# Designing a minibinder against copper resistance protein C

How can a helix grip a surface that mixes exposed nonpolar groups with charges and open backbone? This site on copper resistance protein C, from Pseudomonas syringae pv. tomato, poses that problem. A target loop presents F33 between the polar Q32 and S34, while nearby strands place the small G35 and A36 alongside W83 and the charged K37, D82 and R84. A binder must cover nonpolar surface without stranding polar groups away from water.

Target sequence: HPKLVSSTPAEGSEGAAPAKIELHFSENLVTQFSGAKLVMTAMPGMEHSPMAVKAAVSGGGDPKTMVITPASPLTAGTYKVDWRAVSSDTHPITGSVTFKVK

Starting minibinder, 81 residues: SPETAEEFLARARRVIEKGMRELKEKGIFTKASLRRLRRRLLRELAGDDPKKRKLFDLLFANLAFQMAPEGQDFSGFNFNQ

Predicted complex (target, then binder):
Amino acid sequence: HPKLVSSTPAEGSEGAAPAKIELHFSENLVTQFSGAKLVMTAMPGMEHSPMAVKAAVSGGGDPKTMVITPASPLTAGTYKVDWRAVSSDTHPITGSVTFKVK
Amino acid sequence: SPETAEEFLARARRVIEKGMRELKEKGIFTKASLRRLRRRLLRELAGDDPKKRKLFDLLFANLAFQMAPEGQDFSGFNFNQ
């Protein structure tokens, strides 16, 4: 079963807007069965219902890496990446990463 | 020559995406409508082939996850009901 090993930005981090988000998994992913979504859950001082953020999802050069590239620079706020990972064992695992942009 | 798994997935992807876009355009992207769409397309595309049925379900679940409208969460959704 694939496990999320690390991410950039890291879970719970706060920092500058990233140009891309990287998720690093314990196993090679099957691209066609794996994916991610980026949502904004808060603006500064105001939480809100999840709002979809336009982003492209691609494989990294490393088959264990999923890359999420926002279509436009991220504004200040709280973001969540919801991810679905499937390896050759065909067992889907889901999870999320939350980070803040200043 | 026989259709490869890759060729099947490419064909299935196009058909599933079209079906899911239609549900979104009609405002009926729900668990019930997805289960109905799955049953119809699974029969049409995979028939009784157990390998194709497994590949279809993996692809279908991922596309449902990716295409779900804002505020809906289908991650981990089970389509067997």

The binder meets the site mainly through helix 3, with help from helix 1 and the loop after helix 3. All structures and outcomes here come from computed models of the complex, and none is measured. Each mutant is made from the running best and compared with it.

## Helix 3 and the loop that follows

We begin with N62→I. The binder's N62, on helix 3, hydrogen-bonds to the backbone of target Q32 and S34 and rests against target F33, S34 and R84. Predicted affinity is essentially unchanged, so the starting design stays. Isoleucine touches F33, S34 and R84 without the hydrogen bonds, while binder L9 loses target Q32 and binder L55 and L59 lose target F33. Those hydrogen bonds appear dispensable, perhaps because nonpolar contact compensates.

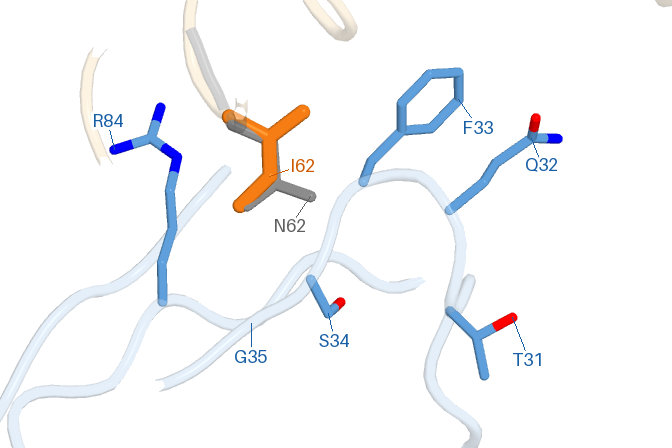
N62→I near target Q32, F33, S34 and R84, with the old side chain gray, the new one orange and target residues blue. Only one of the repeated predictions is pictured each time, with dashes for its possible hydrogen bonds; the text follows the consensus of the predictions, so the two can differ.

F74→Y adds a hydroxyl to a binder loop residue that has no consistent contact with the target. The prediction stays level, and F74 is retained. Tyrosine finds no steady partner either, which probably explains the result, although binder S75 gains a backbone hydrogen bond to target R84.

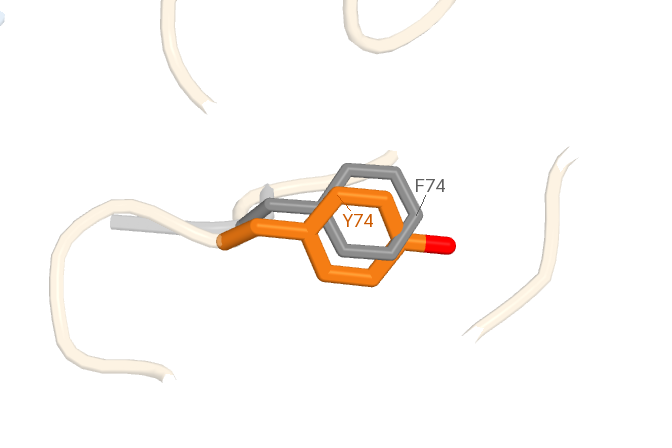
The binder loop mutation F74→Y in close-up.

L59→F enlarges a helix 3 leucine that leans on target F33. Predicted affinity hardly moves, and leucine stays. The ring reaches target Q32 as well as F33, binder L58 gains target P92, and binder S75 makes a backbone hydrogen bond to target R84. However, binder L9 and K54 lose target Q32 and T90 respectively, and binder D73 approaches the like-charged target D82. Gains and losses plausibly cancel.

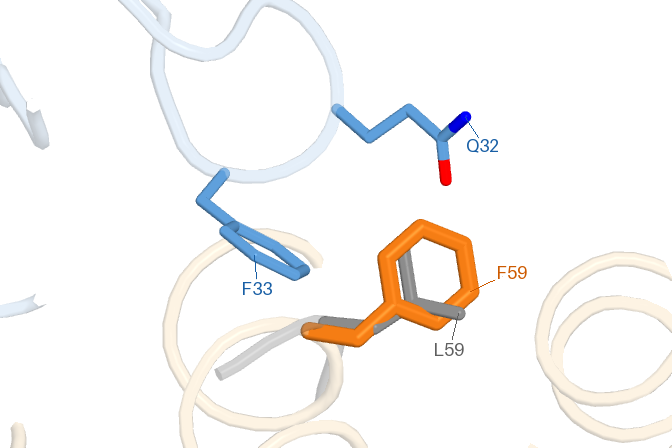
L59→F beside target Q32 and F33.

N62→W + F65→M changes two helix 3 positions. N62 bonds to the target loop around F33, while F65 lies across target G35, A36, K37, D82, W83 and R84, with a backbone hydrogen bond to K37. Predicted affinity falls sharply, and the pair is discarded. The model yields no reliable binding arrangement. Tryptophan may crowd the loop, or methionine may cover the strands poorly, but this mutant cannot separate the effects.

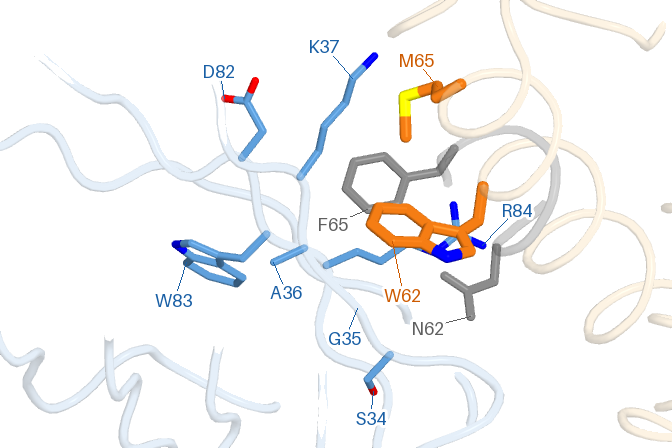
N62→W + F65→M with target S34 to K37 and D82 to R84.

Also on helix 3, K54→Q + Q66→H replaces a lysine that touches and hydrogen-bonds to target T90, and a glutamine that grazes target S34, G35 and K37. The result is a large fall in predicted affinity, so neither is kept. With the binder's placement uncertain, contacts cannot tell us which mutation is responsible.

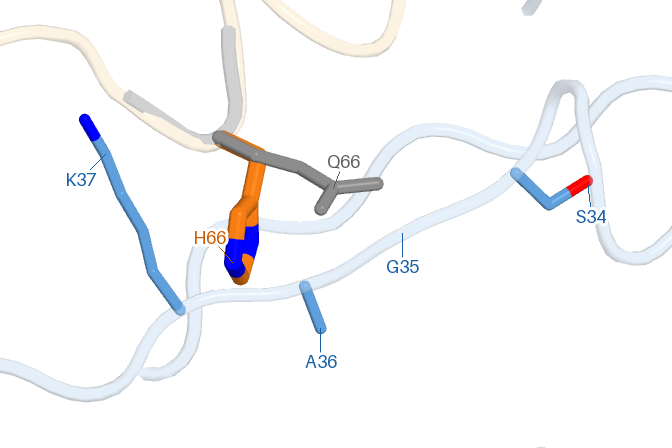
Q66→H near target S34, G35, A36 and K37.

K54→H alters that same partner of target T90, this time alone. Predicted affinity probably falls, and lysine remains. Histidine still hydrogen-bonds to T90 but no longer nestles against it. Binder L55 also loses target F33, while binder S75 gains a backbone hydrogen bond to target R84. A shorter, stiffer, mostly neutral side chain may fit less well here, though the evidence is weak.

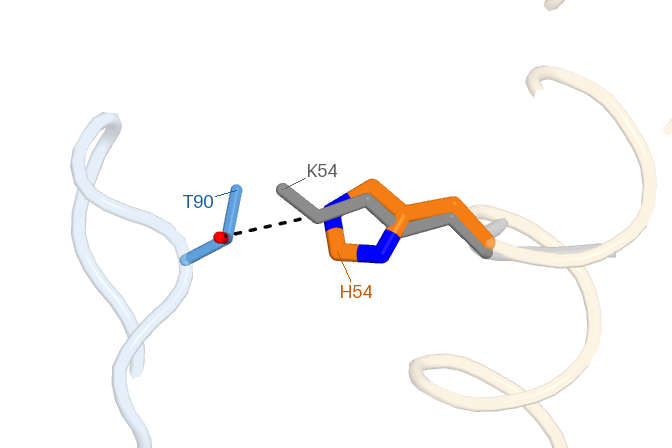
K54→H next to target T90.

R13→Q + N62→Y combines a change on helix 1, where R13 only brushes target Q32, with replacement of the asparagine bonded to the backbone of target Q32 and S34. Predicted affinity drops steeply, leaving the starting design as the running best. No dependable complex emerges. Both mutants with a large aromatic at 62 have fared badly, which suggests crowding, but each carries a second mutation that could be the cause.

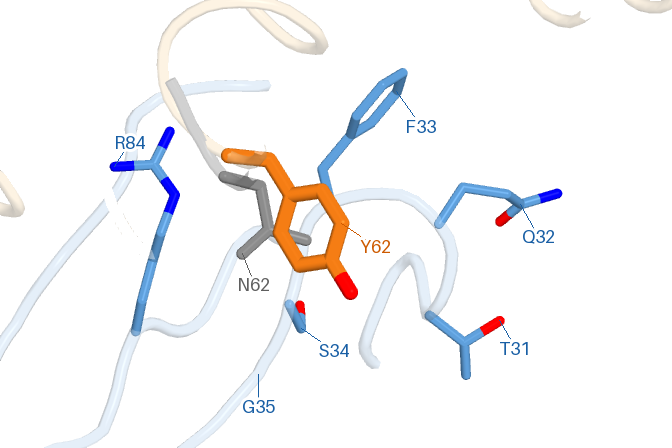
N62→Y with target T31 to G35 and R84.

## The target's strands and its F33 loop

F65→W changes the binder ring lying over target G35 to K37 and D82 to R84. Predicted affinity rises, and this mutant becomes the running best. Tryptophan touches the same residues and keeps the backbone hydrogen bond to K37. The likely advantage is fuller coverage: small G35 and A36 leave room for a broad ring, and the hydrocarbon portions of K37 and R84 can flank it. The gain comes even though binder K54 loses target T90 and binder N62 loses target R84, so neither contact seems essential.

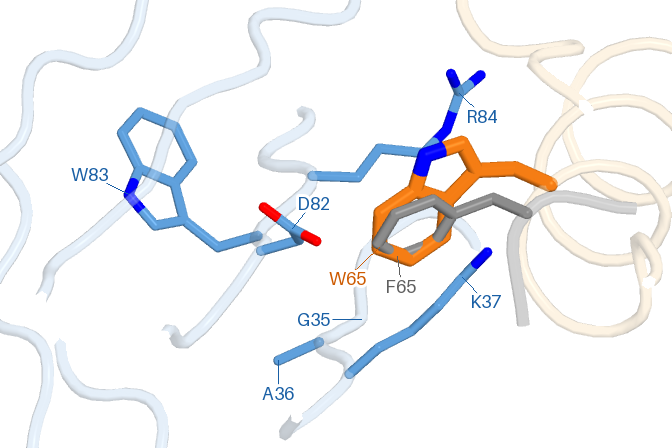
F65→W over target G35, A36, K37, D82, W83 and R84.

With W65 in place, consider A10→R + N62→H. Binder A10, on helix 1, has no stable target contact, and N62 still touches target F33 and S34 and bonds to the backbone of target Q32 and S34. There is no appreciable change in predicted affinity, and the pair is not carried forward. R10 finds no regular partner, while H62 keeps touching F33 and S34 and bonds to the F33 backbone instead. A small polar ring seems tolerated, exchanging one backbone interaction for another.

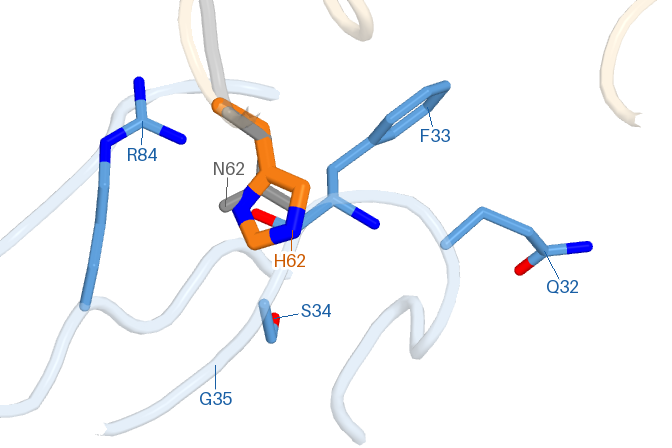
N62→H beside target Q32, F33, S34, G35 and R84.

L9→Y replaces the helix 1 leucine that sits against target Q32 and F33. Predicted affinity falls a long way, so L9 is kept. Tyrosine retains Q32 but loses F33, and binder N62 no longer rests against target S34. The larger, more polar side chain probably cannot occupy leucine's place beside F33 and disturbs the fit along that loop.

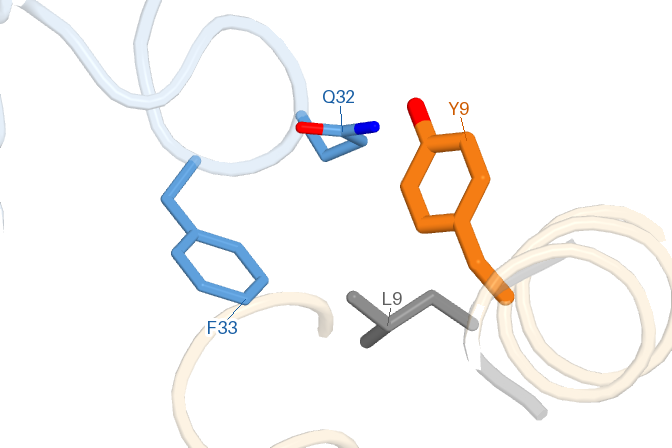
L9→Y near target Q32 and F33.

W65→M puts a flexible chain in place of the ring spanning the target's strands from K37 to R84. This brings a steep fall in predicted affinity, and W65 stays. The model cannot place the binder reliably. Since methionine is also nonpolar, the patch apparently needs a broad, flat shape as well. Methionine at 65 could therefore account for the earlier N62→W + F65→M result by itself.

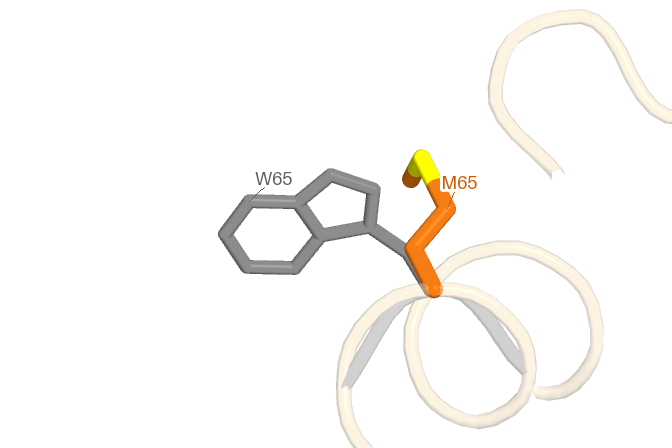
W65→M, with the previous binder superposed on the new pose.

## The edge near target P50

E70→A trims a binder loop glutamate that, in the running best, lies against target P50. Predicted affinity holds steady, and the mutation is not adopted. Alanine only skims P50, while binder K54 regains target T90 and binder S75 meets target T94. Either the glutamate contributes little or these shifts make up for it.

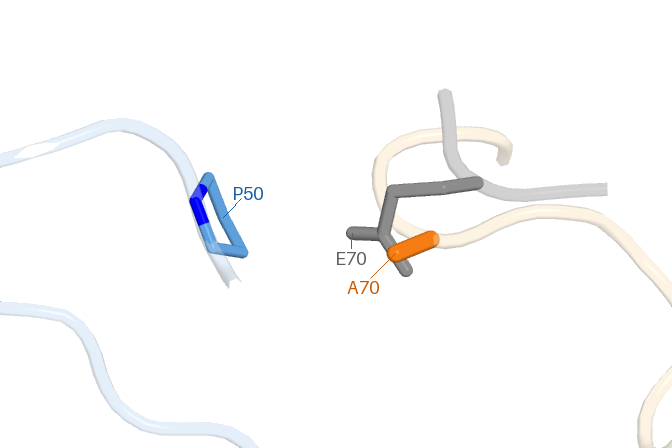
E70→A beside target P50.

E70→Y swaps the same neighbor of target P50 for an aromatic residue. Again predicted affinity is about the same, and the running best stands. Tyrosine contacts target V39 and P50 and hydrogen-bonds to target K80. Added contacts need not help, perhaps because fixing a loop in place and displacing water cost as much as they return.

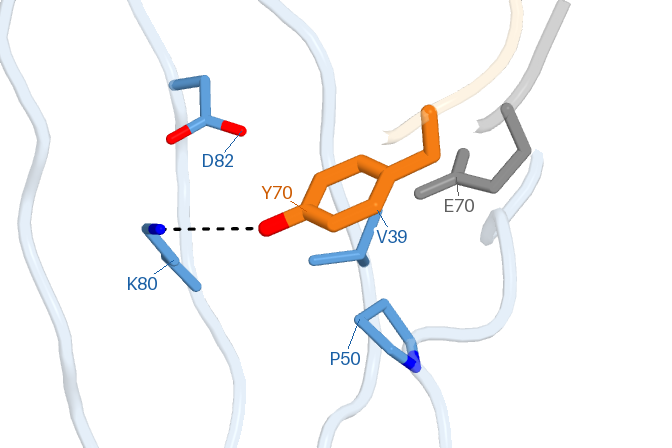
E70→Y with target V39, P50, K80 and D82.

E70→L replaces that glutamate at target P50 with a branched hydrocarbon. It makes no real difference to predicted affinity, so E70 remains. Leucine settles against target M51 and A52 instead. Small, aromatic and aliphatic replacements all perform like glutamate, suggesting that this edge contributes little.

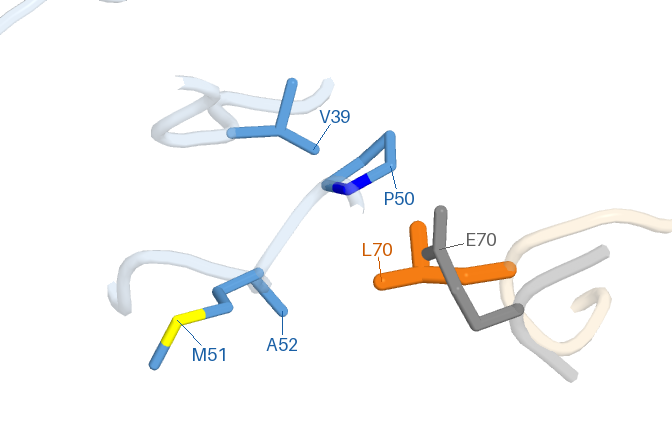
E70→L near target V39, P50, M51 and A52.

## Around target R84

W65→D introduces a short acid where the ring covers target G35, A36 and W83 and the charged K37, D82 and R84. Predicted affinity falls heavily, and tryptophan is retained. No trustworthy pose is available to inspect. Aspartate could in principle pair with K37 or R84, but it gives up the ring's surface, is costly to remove from water and may repel D82. Together with methionine, it points to aromatic coverage as the requirement.

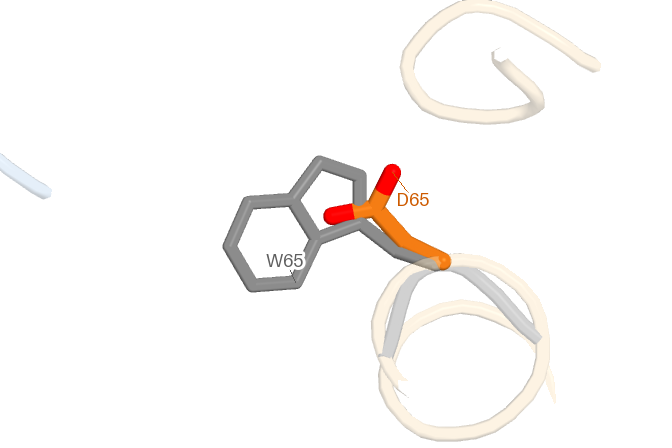
W65→D, with the earlier binder overlaid on the new pose.

N62→Q adds one methylene to the amide that touches target F33 and S34 and bonds to the backbone of target Q32 and S34. The outcome is a rise in predicted affinity, and Q62 joins W65 in the running best. Glutamine stays against F33 and S34 but trades the backbone bonds for a hydrogen bond to target R84. Its reach probably lets it link the loop to the strand. Isoleucine touched R84 but could not bond to it, and histidine bonded to the loop.

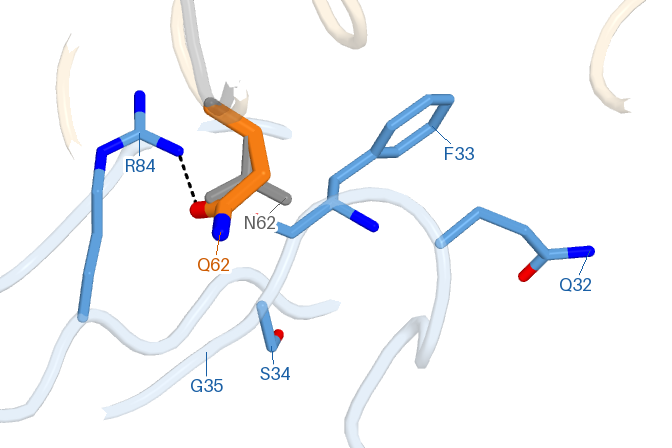
N62→Q among target Q32, F33, S34, G35 and R84.

A61→R + G76→N changes a helix 3 alanine in marginal contact with target R84 and a binder loop glycine with no lasting target contact. Predicted affinity rises, and both mutations are carried forward. R61 still only grazes R84 and N76 has no steady partner, so the contacts do not explain the gain. An effect on the binder's own conformation is possible, but neither mutation can be credited separately.

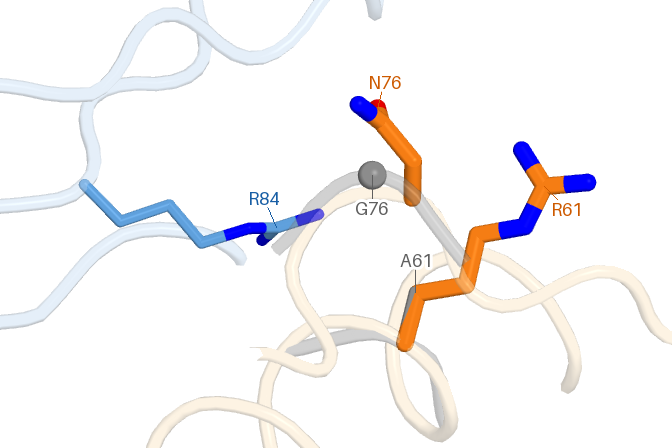
A61→R + G76→N shown with target R84.

## The whole interface

The best design overall carries A61→R + N62→Q + F65→W + G76→N. Its predicted affinity is far above that of the start, and its interface is modelled with confidence. In it, binder Q66 also hydrogen-bonds to the backbone of target A36, while binder E70 touches target P50 and lies near the like-charged target D82.

Final sequence: SPETAEEFLARARRVIEKGMRELKEKGIFTKASLRRLRRRLLRELAGDDPKKRKLFDLLFRQLAWQMAPEGQDFSNFNFNQ

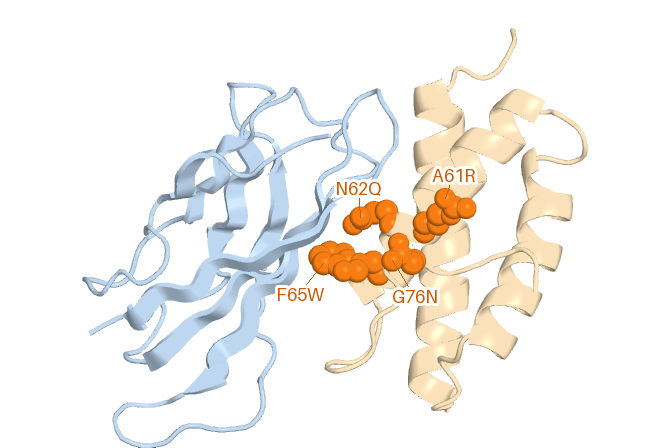
The final complex, with the target pale blue, the binder pale orange and side chains that differ from the start as orange spheres.

What does this target want from a binder? The predictions favor a broad aromatic ring at binder position 65, tryptophan over phenylalanine, covering the target strands between K37 and R84. At binder position 62 they favor glutamine, which can lie against target F33 and S34 while hydrogen-bonding to R84. Binder leucines 9, 58 and 59 provide a nonpolar surround for target F33, with phenylalanine tolerated at 59. Binder R61 and N76 are favored as a pair, for reasons unknown, while positions 70 and 74 are indifferent to the replacements tried.

The predictions argue against methionine or aspartate at binder position 65, tyrosine at 9 and, less firmly, histidine at 54. Large aromatics at 62 are suspect, though tested only alongside other mutations, and K54→Q + Q66→H is disfavored as a combination.